# Fitting a minibinder to the charged sheet of a YbjN domain

A binder that lies against exposed strands has a difficult chemical bargain to make. This site offered aromatic rings to cover, but they lay among acidic and basic side chains, and charged groups give up their water reluctantly unless they find a partner in exchange. Our target was a YbjN domain-containing protein from Corynebacterium durum, and our starting point was a minibinder of 68 residues. Nothing was measured experimentally: the structures and the effects on binding were all computed.

The target sequence: MSFPKITMDRLESIVKEEDLVYDIDLNDGELGLGFPDMAVWFNISEDVLRTYAYWRGELTVAEDIRKAYFVANDLNSKLLSPKILVNSNEDNNRAKIMFEHSVLNHPGMTDEQLLAQVRMEIGSFVYASEQMKEIFPHVVDWEEEQED

The starting binder: MDKEDIIQLVINNHNFFSRGKLQAIVEIFRKVDPEKRQEIYDYLLDYGKDYDPELQRFVKRIIHELEK

Predicted starting complex, target first:
């Protein structure tokens, strides 16, 4: 018995049904969801659905970058999802926090399983982003655009 | 706006899903000489290449909008 593969069309159907703001990036075909402090991207390769987001805050103080590695390890030890990573530039004086979750697309999933998977991932990414805002409030220098 | 002002504007305001900010920035780039645009693209793509793919995405979307 096999389950239908996860496809971009099935993901798009889910995000439409969930009434989420999304777009498909023409350069790589990834589906992206817009949130105030991150864009969450879905990438489907042959055997993996990879979901990732970069938290909007940029860390430019050595103490914050060091704290981010500690926080990532701490949350990774406590949470089912997401995996939390700290990505830094070559000189290690600028860094961004990344969220990631990957699931096998081999075999695929039923529609009910895929919906549950997508909901879990989004909820976990939103939770992680809220934790970053709580831990690094001084880095948060953006606000939702007010109505122009 | 000079080159450095445009670079800082993009760095501080990149959000792939902020249509209003995207269009405002695209209109600024439309007024910039194509050679200077390329210099700005090259700087921004290098700035984020190791750790901030959202910036690179936003720059590519600016390029795409200008070529429509």
């Amino acid at each position: 018995m096999s389950f239908p593969k996860i496809t971009m069309d099935r993901l798009e159907s889910i995000v439409k049904e969930e009434d989420l703001v999304y777009d498909i990036d023409l350069n790589d075909g990834e589906l992206g969801l817009g949130f105030p402090d991150m864009a969450v991207w879905f990438n489907i390769s042959e055997d993996v659905l990879r979901t990732y987001a970069y938290w909007r805050g940029e860390l430019t103080v050595a103490e914050d970058i060091r704290k981010a590695y500690f926080v990532a390890n701490d949350l990774n030890s406590k949470l089912l999802s997401p995996k939390i990573l700290v990505n830094s530039n070559e000189d290690n004086n600028r860094a961004k926090i990344m969220f990631e979750h990957s699931v096998l697309n081999h075999p695929g999933m039923t529609d009910e399983q895929l919906l549950a998977q997508v909901r879990m991932e989004i909820g976990s990414f939103v939770y992680a982003s809220e934790q970053m805002k709580e831990i690094f409030p001084h880095v948060v220098d953006w606000e939702e655009e007010q109505e122009d | 706006m000079d080159k450095e002002d445009i670079i800082q504007l993009v760095i501080n305001n990149h959000n792939f899903f902020s249509r209003g900010k995207l269009q405002a920035i695209v209109e600024i780039f439309r007024k910039v000489d194509p050679e200077k645009r390329q210099e700005i693209y090259d700087y921004l793509l290098d700035y984020g290449k190791d750790y901030d793919p959202e910036l690179q995405r936003f720059v590519k979307r600016i390029i795409h909008e200008l070529e429509k």

In each round, mutations were made on the best design so far, which we will call the template.

## The binder's loops and the rim of the site

Round 1 put glutamate in place of Asn15 and tryptophan in place of Tyr47, and the pair was predicted to weaken binding greatly. Asn15, in a loop, had only grazed the target's Arg56, while Tyr47, on helix 3, had hydrogen-bonded to target Glu58 and rested against Arg94. The mutant could not be placed reliably on the target. A bulkier ring without the hydroxyl may have fitted poorly, but the added negative charge could also have been responsible.

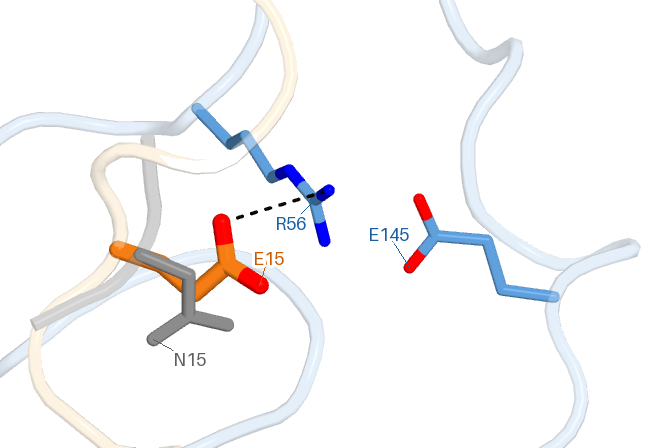
Glutamate in place of binder Asn15, with the old side chain in gray, the new one in orange, and target Arg56 and Glu145 in blue. These views use one predicted model apiece and draw its polar contacts as dashes; the text counts only contacts that most of the models share.

In round 2, asparagine in place of Phe16 was predicted to be neutral. This loop phenylalanine had lain against the target's Asp23, Asp25 and Trp41. Asparagine instead met target Arg56 and hydrogen-bonded to the backbone of Pro36. The new polar contacts may have paid for the lost packing, and the template stayed as it was.

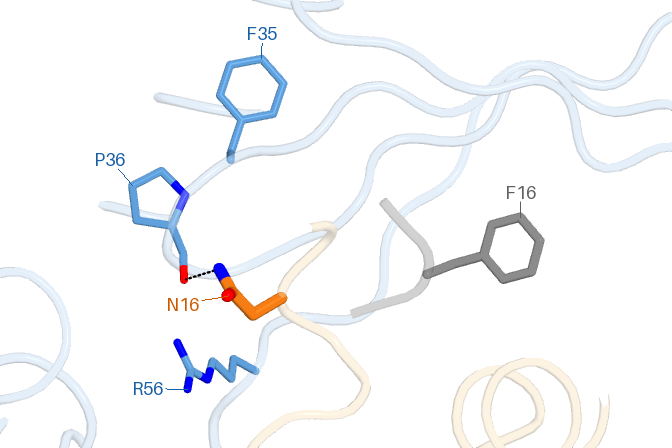
Asparagine in place of Phe16 near target Phe35, Pro36 and Arg56, with the old binder overlaid on the new pose.

Round 3 combined valine in place of Phe16 with leucine in place of Lys21, and binding was predicted to change little. Valine left the phenylalanine's partners for the target's Asp37 and Arg56. On helix 2, leucine gave up the lysine's salt bridge to target Glu145 and found no lasting partner. Neither original side chain appeared essential, though neither mutation was kept.

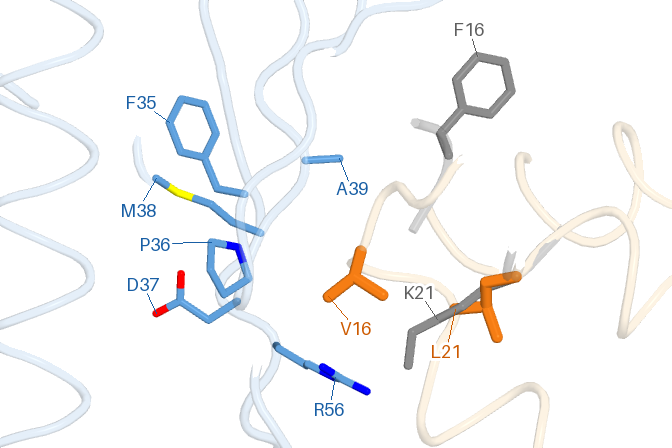
Valine in place of Phe16 and leucine in place of Lys21, with target Asp37, Arg56 and their neighbors, and the old binder overlaid on the new pose.

With glutamine in place of Tyr47 and asparagine in place of Tyr51, the round 4 design was expected to be a weaker binder. Tyr51, in the loop before helix 4, had hydrogen-bonded to the target's Glu58 and Arg94 and nestled against the stretches from Asn87 to Asn89 and Arg94 to Lys96. No dependable bound arrangement emerged without the two tyrosines. Amides can make hydrogen bonds, but probably could not replace the broad faces of the rings.

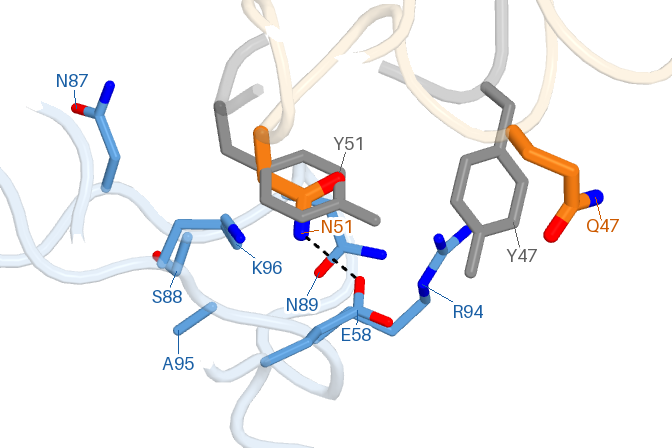
Asparagine in place of Tyr51 and glutamine in place of Tyr47, beside target Glu58, Asn87 to Asn89, and Arg94 to Lys96.

## Across the face of the sheet

Round 5 changed helix 4, with valine in place of Glu54 and isoleucine in place of Arg57, and was computed to be highly unfavorable. Glu54 had hydrogen-bonded to the target's Trp41 and leaned on its Tyr54. Arg57 had formed salt bridges with target Asp25, Asp28 and Glu30, lain against Trp41 and hydrogen-bonded to Tyr52. The mutant's position was uncertain, but leaving that acidic cluster without a positive partner was a plausible cause.

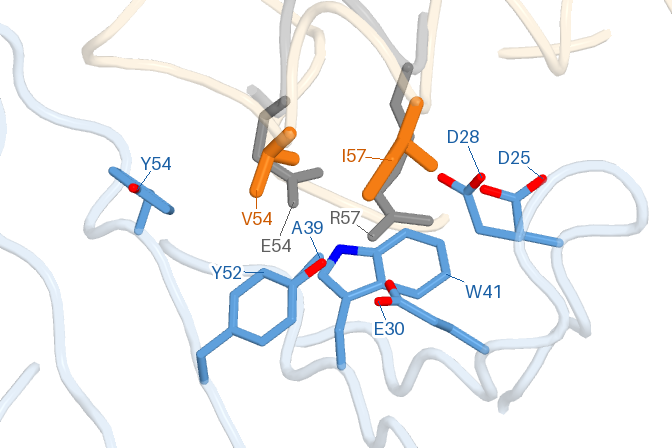
Isoleucine in place of Arg57 and valine in place of Glu54, with target Asp25, Asp28, Glu30, Trp41, Tyr52 and Tyr54.

Round 6 introduced tyrosine in place of both Phe17 and Ser18, along with glutamine in place of Tyr47. The set was predicted to be deleterious. In the binder's loop, Ser18 had had no regular partner, whereas Phe17 had covered the target's Tyr22, Asp23, Gly32 to Gly34, Ala39 and Trp41. Burying a hydroxyl there might have been costly, as might losing the ring at 47, but no trustworthy complex was available to distinguish them.

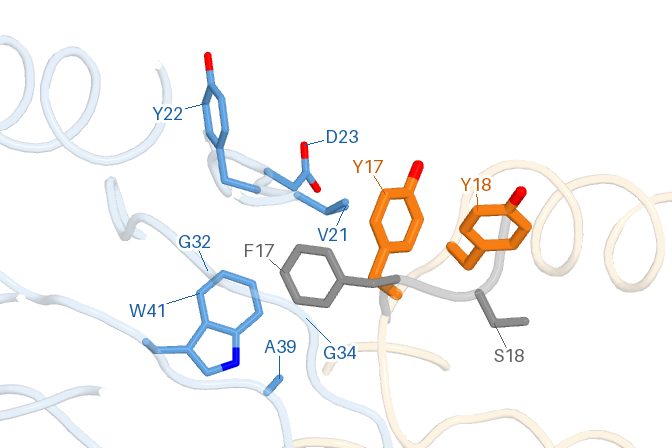
Tyrosine in place of Phe17 and of Ser18, near target Tyr22, Asp23, Gly32, Gly34, Ala39 and Trp41.

Leucine in place of Glu54, alone in round 7, was predicted to be neutral. It could not hydrogen-bond to the target's Trp41, but it lay against both that ring and Tyr54, apparently a fair exchange. Elsewhere, binder Asn15 gained a hydrogen bond to the backbone of target Trp55, and binder Phe17 lost touch with target Ala39. The template retained glutamate.

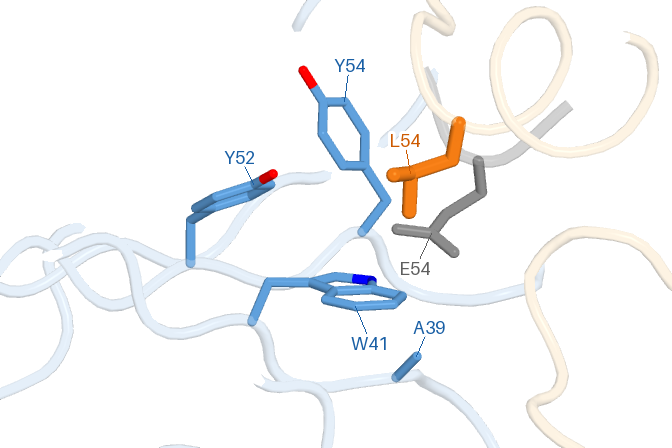
Leucine in place of Glu54, with target Ala39, Trp41, Tyr52 and Tyr54.

Round 8 brought isoleucine in place of Phe17 and arginine in place of Tyr51, giving what was expected to be a much weaker binder. Both loops lost a well-packed ring, and the design had no convincing placement. Arginine may have been repelled by the target's Arg94 and Lys96, although its effect could not be separated from that of isoleucine.

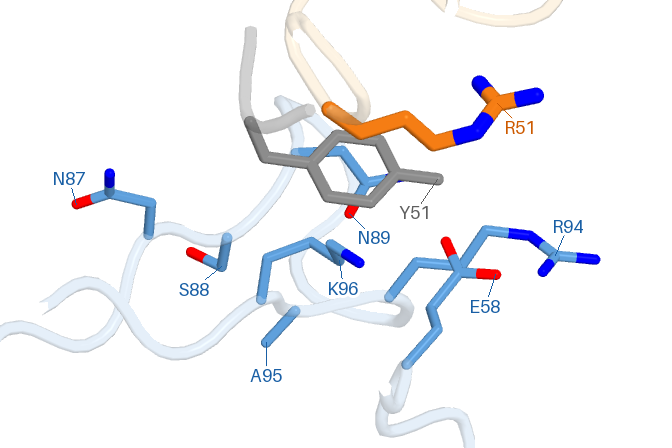
Arginine in place of Tyr51, among target Glu58, Asn87 to Asn89, and Arg94 to Lys96.

In round 9, valine in place of Glu54 was predicted to weaken binding. Valine still touched the target's Tyr54 but offered nothing to Trp41. Recall that glutamate had reached that tryptophan with a hydrogen bond, and leucine with its hydrocarbon. On this template, then, reach seemed to matter more than charge. Valine's branching close to the backbone also tends to suit helices poorly.

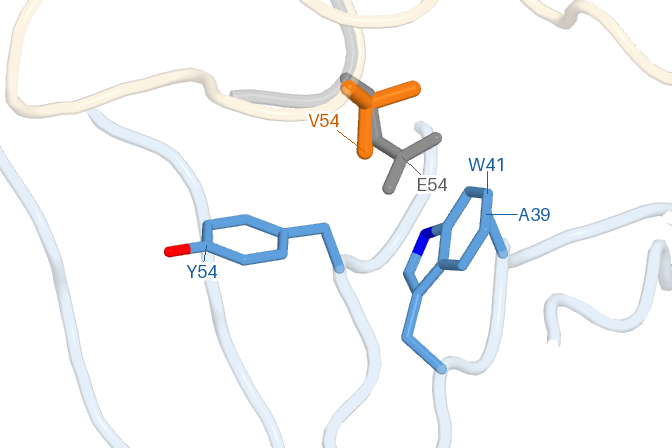
Valine in place of Glu54, with target Ala39, Trp41 and Tyr54.

Round 10 placed threonine in place of Asp2, tryptophan in place of Tyr51 and alanine in place of Glu54, a combination computed to be unfavorable. Asp2, near the binder's amino terminus, had made no persistent contact, and the new complex was too uncertain to read. Alanine would have had even less reach than valine, but no single mutation could be blamed.

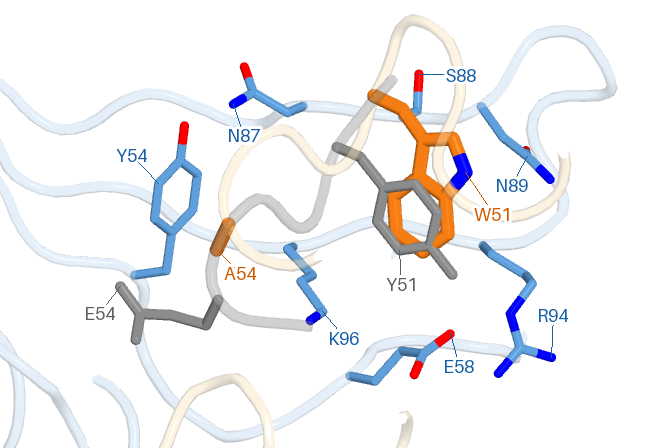
Tryptophan in place of Tyr51 and alanine in place of Glu54, near target Tyr54, Glu58, Asn87 to Asn89, Arg94 and Lys96.

For round 11, tryptophan in place of Phe17 was predicted to leave binding about the same. Of the phenylalanine's partners, the larger ring kept only target Asp23, and binder Lys21 lost its salt bridge to target Glu145. The contacts did not explain why these losses cost so little. The mutation was not adopted.

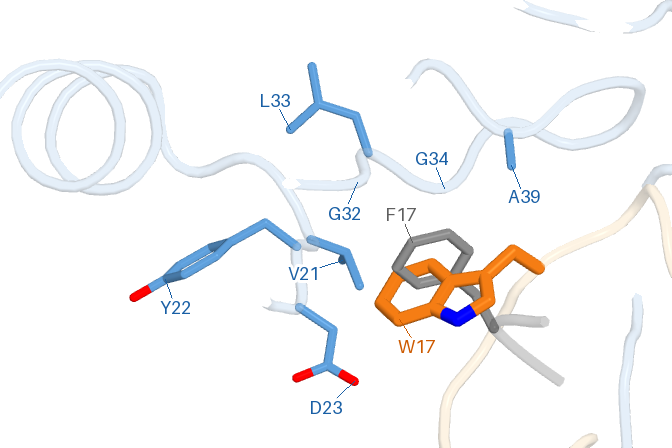
Tryptophan in place of Phe17, with target Val21 to Asp23, Gly32 to Gly34, and Ala39.

Leucine in place of Tyr47 and glycine in place of Arg57, in round 12, were predicted to be strongly deleterious. No reliable complex was obtained. Leucine had no hydroxyl for the target's Glu58, and glycine had no charge for the acidic cluster and may also have loosened helix 4. As in round 5, a large predicted loss accompanied removal of that charge, though again alongside another mutation.

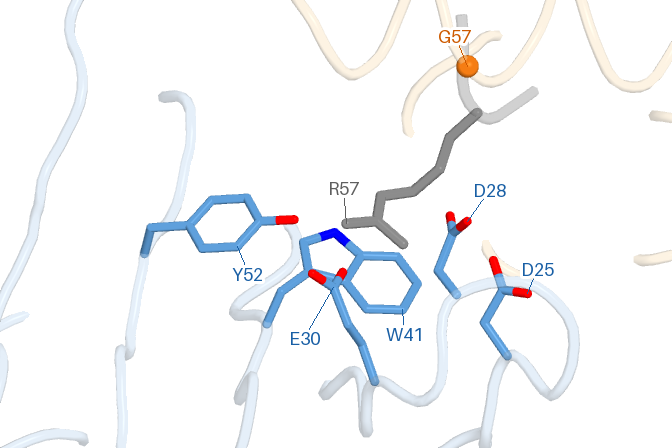
Glycine in place of Arg57, with target Asp25, Asp28, Glu30, Trp41 and Tyr52.

Round 13 carried tyrosine in place of Ser18, histidine in place of Tyr47 and isoleucine in place of Pro53, and was computed to be unfavorable. Position 18 still lacked a stable partner, and histidine preserved the contacts with target Glu58 and Arg94. Isoleucine, at the start of helix 4, touched target Tyr54 as proline had. Binder Phe17 slipped away from target Ala39, but otherwise the contacts offered little explanation.

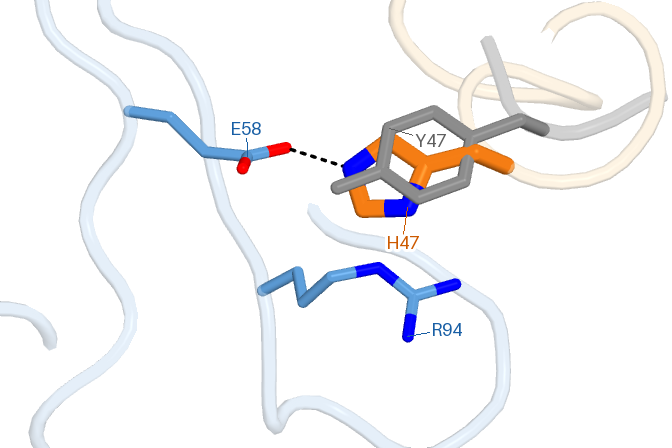
Histidine in place of Tyr47, beside target Glu58 and Arg94.

## Helix 4 and the flanking loops

Round 14, still built on the starting design, had asparagine in place of Phe16, tryptophan in place of Tyr51 and lysine in place of Arg57. Together they were predicted to strengthen binding. Asparagine again settled against target Arg56. Tryptophan lost the tyrosine's hydrogen bonds but spread over target Glu58, Ser88, Asn89 and Arg94 to Lys96. Lysine kept the salt bridges to the acidic cluster and the contact with target Trp41.

Other binder residues adjusted as well. Asp52 gained a salt bridge to target Lys96, Arg61 gained one to target Asp25, and His64 met target Asn27. Meanwhile, the binder lost the Lys21 salt bridge and the hydrogen bonds from Tyr47 to target Glu58 and from Glu54 to target Trp41. Asn16 had been neutral alone and Trp51 had appeared in an unfavorable set, so we can credit only the combination. This design became the template.

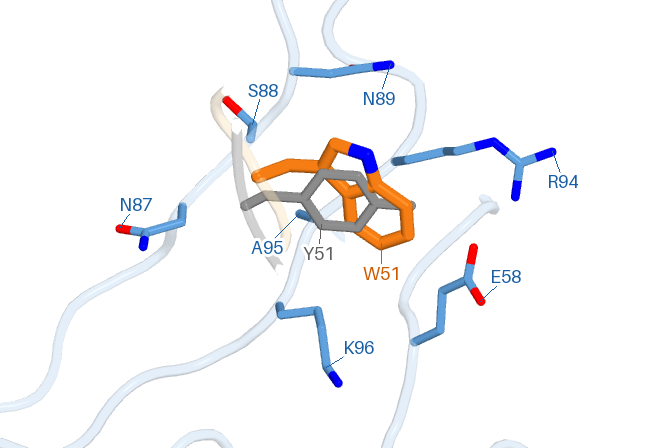
Tryptophan in place of Tyr51, among target Glu58, Asn87 to Asn89, and Arg94 to Lys96.

In round 15, tyrosine in place of His64 was predicted to be beneficial. Near the end of helix 4, both side chains rested on the target's loop residues Leu26 and Asn27. Binder Tyr47 lost contact with target Arg94. With no new partner to explain the gain, one possibility was that the larger ring covered the leucine better. Here the effect belonged to a single mutation, and Tyr64 joined the template.

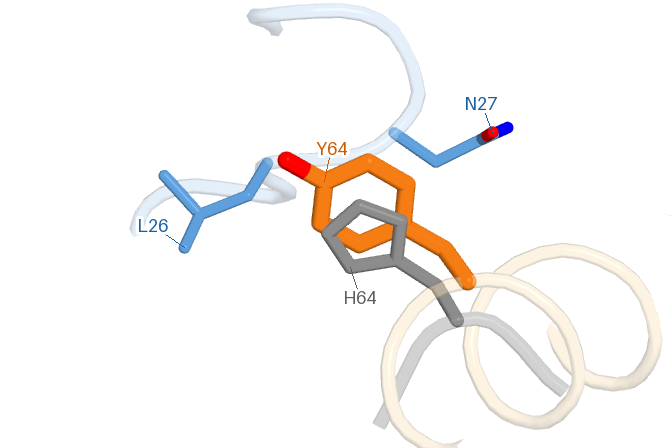
Tyrosine in place of His64, beside target Leu26 and Asn27.

Valine in place of Phe17 and histidine in place of Ser18, in round 16, were computed to be favorable. Valine held a smaller patch of the target, comprising Gly32, Leu33, Ala39 and Trp41, while histidine, like serine, had no consistent partner. Target Lys96 gained a hydrogen bond from binder His14 and lost a salt bridge with binder Glu54, and binder Tyr47 returned to target Arg94. The loop may have seated more comfortably, through either mutation or both. Both were carried forward.

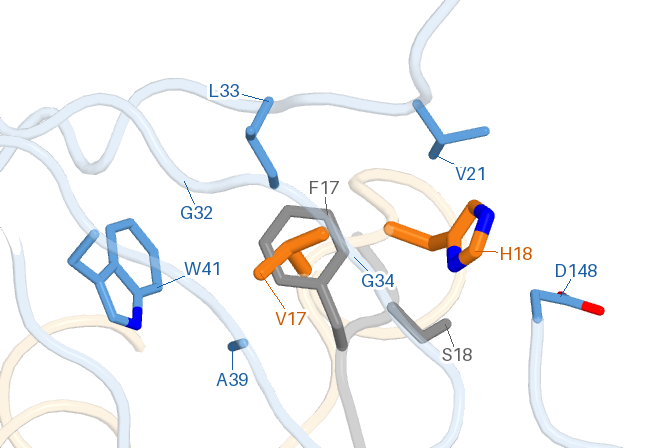
Valine in place of Phe17 and histidine in place of Ser18, with target Val21, Gly32 to Gly34, Ala39, Trp41 and Asp148.

Round 17 put glutamine in place of Trp51, tryptophan in place of Pro53 and asparagine in place of Arg61, and the result was expected to be a far weaker binder. Glutamine touched only target Asn87 and Ser88. Asparagine replaced salt bridges to target Asp23 and Asp25 with a hydrogen bond to Asp25. The binder's His14 and Asp52 also lost their polar links to target Lys96. The new tryptophan lay against target Tyr54 and Met98, with a backbone hydrogen bond to Tyr54, but this and other added contacts apparently could not compensate. The template was unchanged.

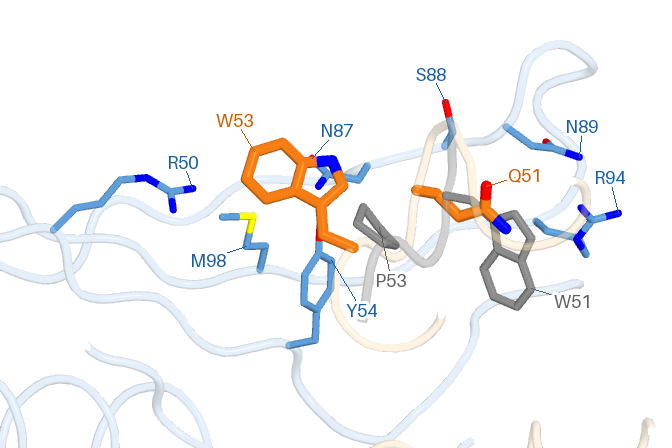
Glutamine in place of Trp51 and tryptophan in place of Pro53, with target Arg50, Tyr54, Asn87 to Asn89, Arg94 and Met98.

## The whole interface

The best design was the one from round 16, carrying Asn16, Val17, His18, Trp51, Lys57 and Tyr64. It was expected to be a far stronger binder than the starting design, and its interface was predicted with confidence.

Its sequence: MDKEDIIQLVINNHNNVHRGKLQAIVEIFRKVDPEKRQEIYDYLLDYGKDWDPELQKFVKRIIYELEK

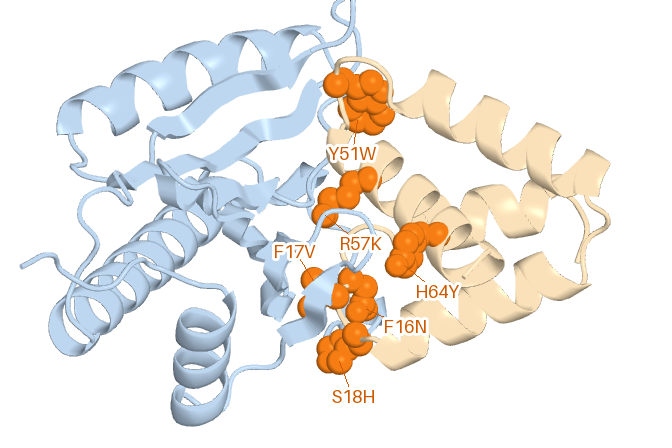
The final complex, with the target in pale blue, the binder in pale orange, and the side chains changed from the start as orange spheres.

So what did this target want? Along the binder's helix 4, the predictions favored long, positive side chains, with Lys57 facing target Asp25, Asp28 and Glu30, and Arg61 facing target Asp23 and Asp25. Binder Arg19 also paired with target Asp23 in the final complex. They favored aromatic rings at binder positions 47 and 51, against the target's Arg94 region, with binder His14 and Asp52 supplying polar partners for target Lys96. The only gain traced to one mutation came from tyrosine at 64, against target Leu26 and Asn27.

The binder's positions 16 and 17 were more forgiving, and a small amide followed by a compact hydrophobic residue served in the best design. At binder position 54, the predictions preferred glutamate or leucine to valine. They argued against removing the positive charge at 57 or 61, and against putting an amide or arginine at 51, although those warnings all came from mutations made in combination.